# Reading an antibody interface on a Vibrio oxidase

The target is pyridoxamine 5-phosphate oxidase from Vibrio, possibly just one domain of it. The site is largely helical, mixing charged side chains with aromatic and aliphatic ones. Every structure and binding effect described here is a computational prediction, not a measurement.

Target sequence: MSINLSTLPANEKNKIELDKQASFLVWKLREAKAVPDEIDQQAAKIVDDAEKASFLESVDKYKRVMGVA

Starting antibody Fv: VH: EVQLVESGGGLVQPGGSLRLSCAASGLTFDGYFTRWVRQAPGKGLEWVSLIQFESFIHYADSVKGRFIISRHNSKNILYLQMNSLRAEDTAVYFCARDIYPGIIDVWGQGTAVTVSA VL: DIQLTQSPSFLSASVGDRVTITCRASQGIRNELAWYQQKPGRAPKLLIYAASTLHSGVPSRFSGSGSGTVFTLTISSLQPEDFATYYCQQDYALRITFGQGTKLEIK

Structure prediction before any mutation:
Amino acid sequence: MSINLSTLPANEKNKIELDKQASFLVWKLREAKAVPDEIDQQAAKIVDDAEKASFLESVDKYKRVMGVA
Amino acid sequence: EVQLVESGGGLVQPGGSLRLSCAASGLTFDGYFTRWVRQAPGKGLEWVSLIQFESFIHYADSVKGRFIISRHNSKNILYLQMNSLRAEDTAVYFCARDIYPGIIDVWGQGTAVTVSA
Amino acid sequence: DIQLTQSPSFLSASVGDRVTITCRASQGIRNELAWYQQKPGRAPKLLIYAASTLHSGVPSRFSGSGSGTVFTLTISSLQPEDFATYYCQQDYALRITFGQGTKLEIK
């Protein structure tokens, strides 16, 4: 059993996409391929407050699980 | 339509090796945490290994140094090389993909590994 | 590692019953707990994550609650297809762990 993304509400698809962006950004920070202020720069591009909060929550989770300060 | 299919399980003697494969269809591994989780006969679920990007790989203490996880993103195949197998490695091995970190939305059917003299 | 203890380990119930399963964590894990259903010979299936968020396609008779160290899964009116083993799982830590399972059987 699995989820077909084409049937999810648009806000849920956006949250999944933002989570993957957060995952990649935190991985780049761990690998010294990005700098810390890129988190704030990426968040500033997100207009919707709920989506911005979701992105930042994802960043915080990935920092914890991937060992990034 | 979304599916993970494991293969490569079987009967092997202690000290032997097996290579498990997991093929994905209708979903991508690229950018996602993917895992092996095992279940010994009549027992609960135990996480074994995790891979996301080439440099982010982790193992349970019980398998560290003996098992090697790897992934081919463009082919959507996850692997587990199991070396120096022990009786306690006997289990059904599940391939898994996280939709969010630590939240597994897709599981394979499992492949059985039996380590017995 | 974070230990999860489920109660009861075994539960017998009838179709139509309301059932509650409890999961206790060895430390605080905020709301970062998921519930899975597993039928014999099959893979686990995600029901709930973030303690109370129902996964897409899961019937509304399933619900979850709790935070910190104590969490519950509730099935409001059991259906024949709900007889299975249920596992909780924490995703607070990188090293995810599962409860020992609760087997729900027909009375």

Numbering is sequential along each chain. Antibody residues carry HC (heavy chain) or LC (light chain), and all others belong to the target. Each mutant is built on and compared with the reference, the best design so far.

## Around target Lys20 and Lys61

What is the expected effect of HC G31A + LC D91T on binding?

Result: It is expected to diminish sharply. In the reference, HC Gly31 grazes Lys20 and Ser23, while LC Asp91 forms a salt bridge and a backbone hydrogen bond with Lys61. The mutant has no reliable pose. Neutral threonine cannot pair charges with lysine, a plausible cause, though the alanine may contribute.

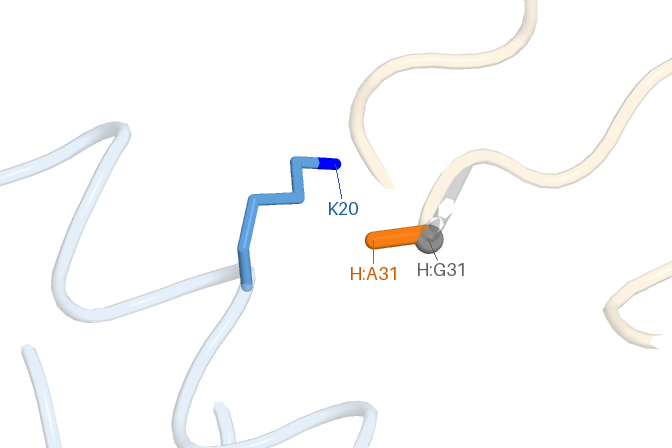
HC G31A near Lys20, overlaid on the reference pose, with the old side chain gray, the new one orange and the target blue. These views use one predicted model apiece and draw its polar contacts as dashes; the text goes by what most predictions agree on, which may be fewer bonds.

Does HC Y32M + LC D91T leave binding intact?

Result: No, predicted binding is badly impaired. HC Tyr32 rests against Lys20 in the reference, but the mutant cannot be placed with confidence. Both setbacks share LC D91T, strengthening the suspicion that Lys61 needs its acidic partner.

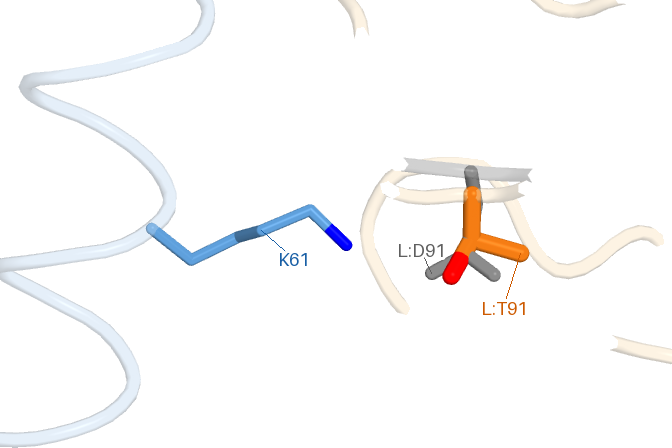
LC D91T beside Lys61, overlaid on the reference pose.

Suppose someone swaps in HC I99V + LC S56A. Is that an upgrade?

Result: No, a predicted downgrade. The shorter HC Val99 still meets Ile16, but the backbone hydrogen bond to Lys20 disappears. In CDR-L2, LC Ala56 gives up the serine's contact with Ile3. Either loss could matter.

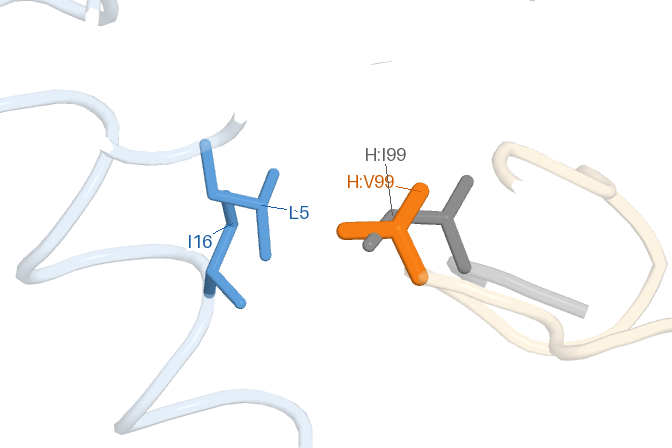
HC I99V with Leu5 and Ile16.

What should HC P101A + LC Y49K do to binding?

Result: It is expected to enhance binding greatly, and this mutant becomes the reference. HC Ala101 keeps proline's backbone hydrogen bond to Lys61 and its contact with Tyr62, but stops packing against Lys61. Framework LC Lys49, like the tyrosine, only brushes Glu12, and HC Phe53 gains contact with Ser23. These changes hardly explain the gain, although a less constrained CDR-H3 or a positive charge near Glu12 might help.

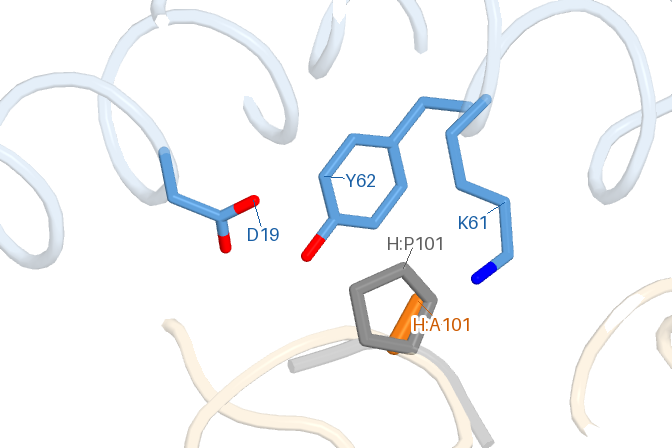
HC P101A with Asp19, Lys61 and Tyr62.

## The patch around target Tyr62

Does binding survive HC Y100F + HC A101V?

Result: Yes, it is predicted to be essentially untouched. Lacking a hydroxyl, HC Phe100 loses the hydrogen bond to Glu12 but still lies against Ile16 and Asp19. HC Val101 adds packing on Lys61. Elsewhere, HC Phe33 leaves Val65 and Met66, and HC Gln52 loses its bond to Ser23. The hydroxyl looks dispensable, unless the valine compensates.

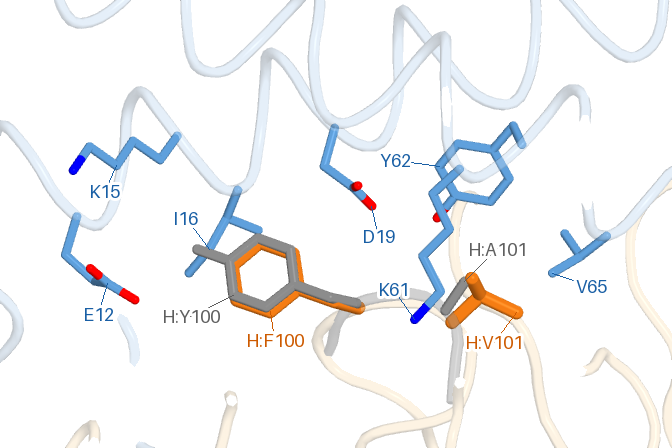
HC Y100F + HC A101V with Glu12, Ile16, Asp19, Lys61 and Tyr62.

Would HC F33P + LC R30K be an upgrade?

Result: No, more of a wash in the prediction. HC Phe33 covers Tyr62, Val65 and Met66, whereas proline makes no lasting contact. LC Lys30, like the arginine, puts a positive charge near Arg64. Despite its hydrophobic contacts, the phenylalanine seems to contribute little.

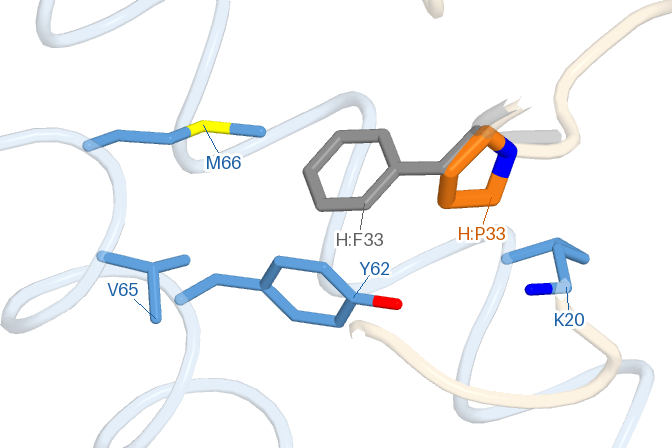
HC F33P with Lys20, Tyr62, Val65 and Met66.

How is HC F33I + HC Q52R expected to affect binding?

Result: It should diminish it severely. No dependable pose remains to show what replaces the packing of HC Phe33 or the hydrogen bond from HC Gln52 to Ser23. Since HC position 33 tolerates proline, the long, charged arginine is the likelier culprit.

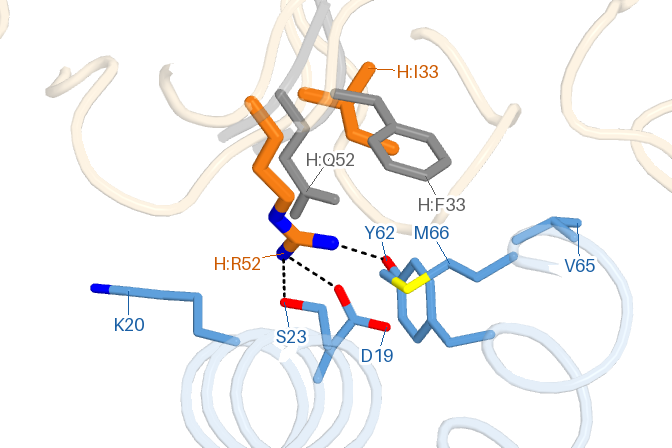
HC F33I + HC Q52R with Ser23, Tyr62, Val65 and Met66.

Does HC L27H + HC F33I leave binding intact?

Result: Yes, predicted binding is about the same. HC position 27 stays off the target, and HC Ile33 only skims Tyr62. HC Tyr100 trades its Glu12 and Ile16 contacts for backbone hydrogen bonds to Asp19 and Lys61, while HC Phe53 leaves Ser23. Isoleucine is tolerated here, which further implicates HC Q52R in the previous mutant.

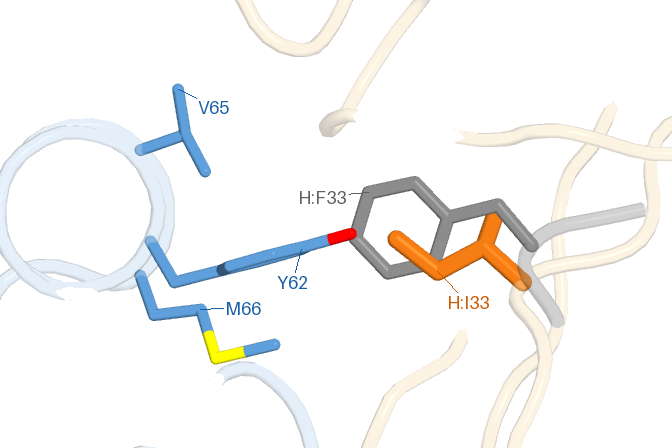
HC F33I with Tyr62, Val65 and Met66.

## CDR-H1, CDR-H3 and their neighbors

Suppose HC G31P + HC I99P goes in. Is that an upgrade?

Result: No, a steep predicted downgrade, with no credible pose. HC Gly31 lies by Lys20 and Ser23 in the reference, and HC Ile99 contacts Ile16 and bonds to Lys20 through its backbone. Proline restricts backbone angles and lacks an amide hydrogen, so either loop could be distorted.

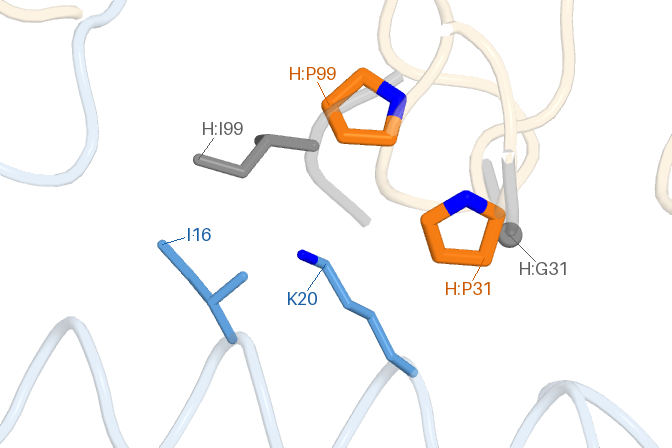
HC G31P + HC I99P with Ile16 and Lys20.

What is the expected effect of HC D105M + LC D91W?

Result: Binding is expected to fall sharply. HC Met105 just reaches Ile3, where the aspartate had no stable contact. LC Trp91 lies against Lys61 and keeps the backbone hydrogen bond, but the salt bridge goes, as does HC Ala101's bond to Lys61. New links elsewhere, including a salt bridge from LC Lys49 to Glu12, do not compensate. Packing seems a poor replacement for charge at Lys61.

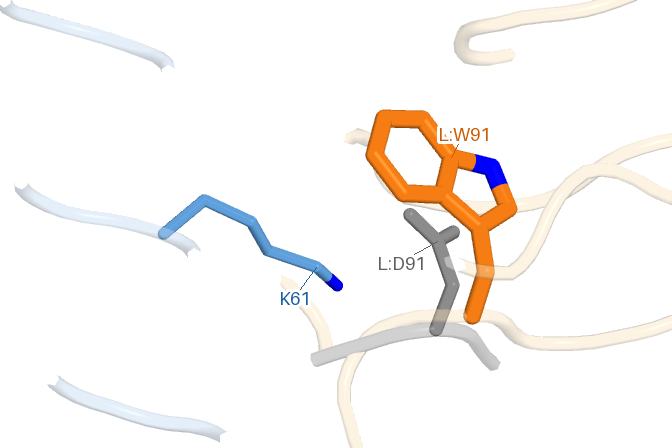
LC D91W beside Lys61.

Does binding hold up under HC F56W + HC Y100L?

Result: No, it is heavily impaired in the model. HC Trp56 keeps the contacts with Arg30 and Met66. HC Leu100 retains Asp19 and gains backbone hydrogen bonds, but loses Glu12 and Ile16. The pose shifts, parting HC Ile99 from Ile16 and HC Gln52 from Ser23. Because phenylalanine is tolerated at HC position 100, the ring may matter, though the bulkier tryptophan could also be responsible.

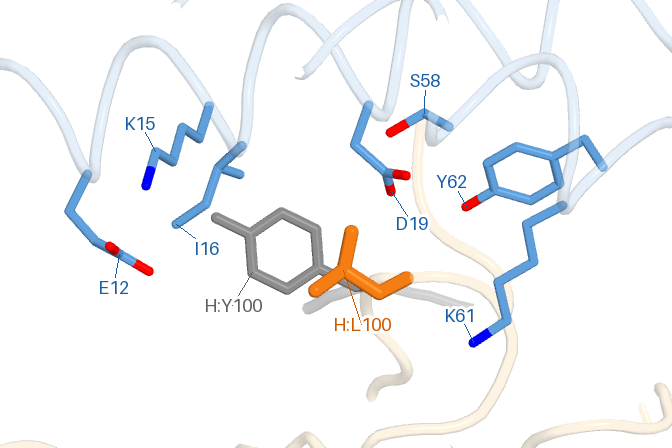
HC Y100L with Glu12, Ile16, Asp19 and Lys61.

Would swapping in HC Y32H + HC T34V be an upgrade?

Result: Yes, a predicted upgrade, and the new reference. Where tyrosine only leans on Lys20, HC His32 packs against Asp19 and Lys20 and hydrogen-bonds to Asp19 and the Lys20 backbone. Its compact ring, able to donate and accept hydrogen bonds, plausibly suits this polar spot. HC Val34 stays off the target, like the threonine, but could act indirectly. The pose shifts, bonding HC Gly31 to Ser23 and bringing HC Gln52 against Trp27 and the Ser23 backbone, while HC Ala101 loses its bond to Lys61.

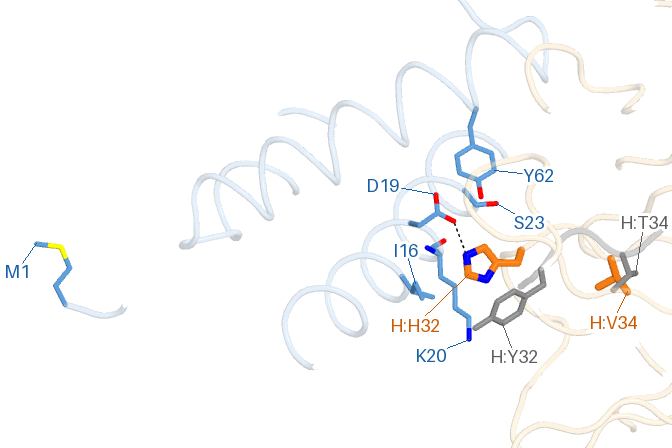
HC Y32H + HC T34V with Asp19, Lys20 and Ser23.

What should HC G31T + HC F53L do to binding?

Result: It is expected to enhance it, and the mutant takes over as reference. HC Thr31 keeps glycine's backbone bond to Ser23, adds hydrogen bonds to Ser23 and the Lys20 backbone, and touches Phe24. HC Leu53 covers Phe24 and Trp27 as phenylalanine does, while HC Gln52 loses its bond to the Ser23 side chain. Threonine's hydroxyl and methyl seem suited to this mixed surface, though the two substitutions are not tested separately.

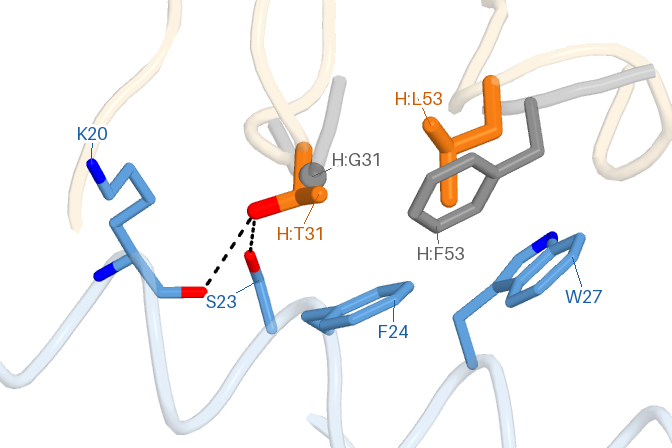
HC G31T + HC F53L with Lys20, Ser23, Phe24 and Trp27.

## CDR-H2 and the light-chain edge

Does HC Q52D + HC A101V leave binding intact?

Result: No, predicted binding suffers greatly and the pose becomes uncertain. In the reference, HC Gln52 meets Trp27 and the Ser23 backbone, and HC Ala101 sits against Lys61 and Tyr62. Valine is tolerated in an earlier setting, so suspicion falls on aspartate, which is shorter than glutamine and cannot donate a hydrogen bond to a backbone carbonyl.

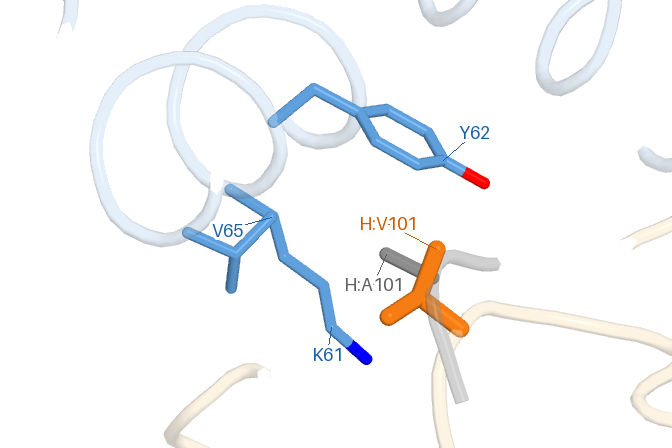
HC A101V with Lys61, Tyr62 and Val65.

Suppose someone introduces HC Q52F + HC L53G. Is that an upgrade?

Result: No, a large predicted downgrade. HC Phe52 lies against Ser23 and Trp27 but loses the hydrogen bond, and HC Gly53 abandons Phe24 and Trp27. HC Thr31 also loses its bonds to Lys20 and Ser23. Both the polar network and the hydrophobic cover give way, and either could explain the drop.

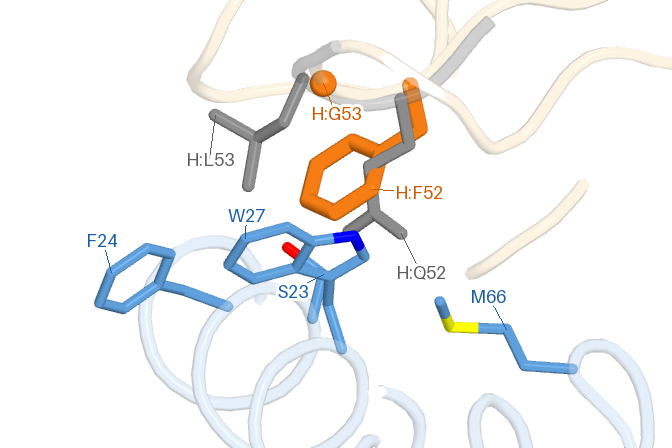
HC Q52F + HC L53G with Ser23, Phe24, Trp27 and Met66.

What is the expected effect of LC E32T + LC D91S?

Result: Binding is expected to diminish drastically, and no trustworthy pose emerges. In the reference, LC Glu32 forms salt bridges with Lys61 and Arg64, and LC Asp91 with Lys61. Short, neutral side chains probably leave this basic patch without counter-charges.

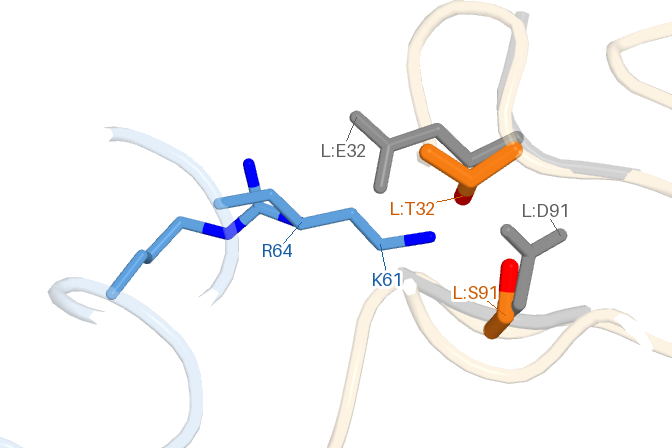
LC E32T + LC D91S with Lys61 and Arg64, overlaid on the reference pose.

Does binding withstand HC F56N + HC G102A?

Result: No, it is predicted to be severely impaired, with no convincing placement. HC Phe56 rests on Arg30 and Met66, a surface that small, polar asparagine would likely cover poorly. HC Gly102 makes no regular contact, but an added methyl could disturb CDR-H3.

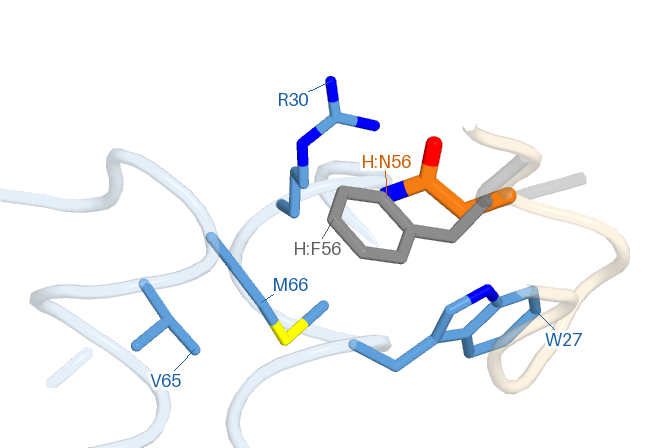
HC F56N with Trp27, Arg30, Val65 and Met66, overlaid on the reference pose.

Would HC S55E + LC E32D be an upgrade?

Result: No, a major predicted downgrade. HC Glu55 exchanges serine's hydrogen bonds to Trp27 and Glu31 for packing on Trp27 and a salt bridge with Lys33. The shorter LC Asp32 keeps Arg64 but loses Lys61, and HC His32 loses its bonds to Asp19 and Lys20. Reach may matter as much as charge, and an acid near Glu31 may also be repelled.

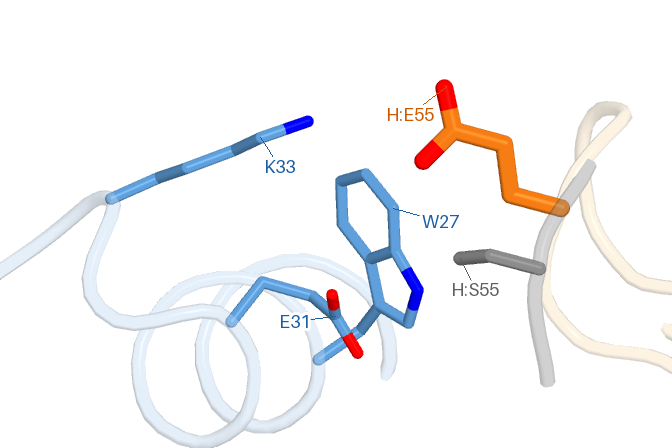
HC S55E with Trp27, Glu31 and Lys33.

## What this target wants from a binder

The best design carries HC G31T + HC Y32H + HC T34V + HC F53L + HC P101A + LC Y49K. It is predicted to bind far better than the start, with a confidently modelled interface.

Final sequence: VH: EVQLVESGGGLVQPGGSLRLSCAASGLTFDTHFVRWVRQAPGKGLEWVSLIQLESFIHYADSVKGRFIISRHNSKNILYLQMNSLRAEDTAVYFCARDIYAGIIDVWGQGTAVTVSA VL: DIQLTQSPSFLSASVGDRVTITCRASQGIRNELAWYQQKPGRAPKLLIKAASTLHSGVPSRFSGSGSGTVFTLTISSLQPEDFATYYCQQDYALRITFGQGTKLEIK

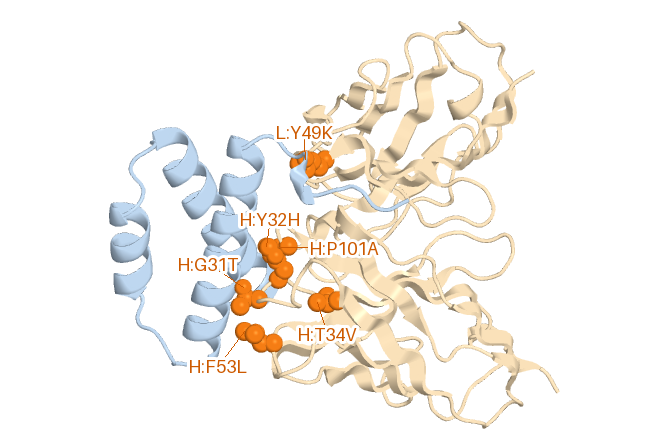
The final complex, with the target pale blue, the binder pale orange and the side chains that differ from the start as orange spheres.

The predictions favor acids facing Lys61 and Arg64, namely LC Asp91 and the longer LC Glu32. Every mutant replacing either fares far worse, though always alongside another substitution. They also favor the pairing of HC Ala101, against Lys61 and Tyr62, with LC Lys49, which forms a salt bridge with Glu12 in the final model.

Along Asp19, Lys20 and Ser23, the models prefer hydrogen-bonding side chains: HC Thr31, HC His32 and neutral HC Gln52. Small, polar HC Ser55 serves Trp27 and Glu31. Hydrophobic cover comes from HC Leu53 on Phe24 and Trp27, HC Phe56 on Arg30 and Met66, and HC Ile99 and an aromatic ring at HC position 100 near Ile16. HC position 33 appears forgiving.

With the caveat that substitutions come in pairs, the predictions argue against neutralizing or shortening the light-chain acids, putting charge or an aromatic ring at HC position 52, stripping the hydrophobic side chains from HC positions 53 and 56, and placing prolines at HC positions 31 and 99 together.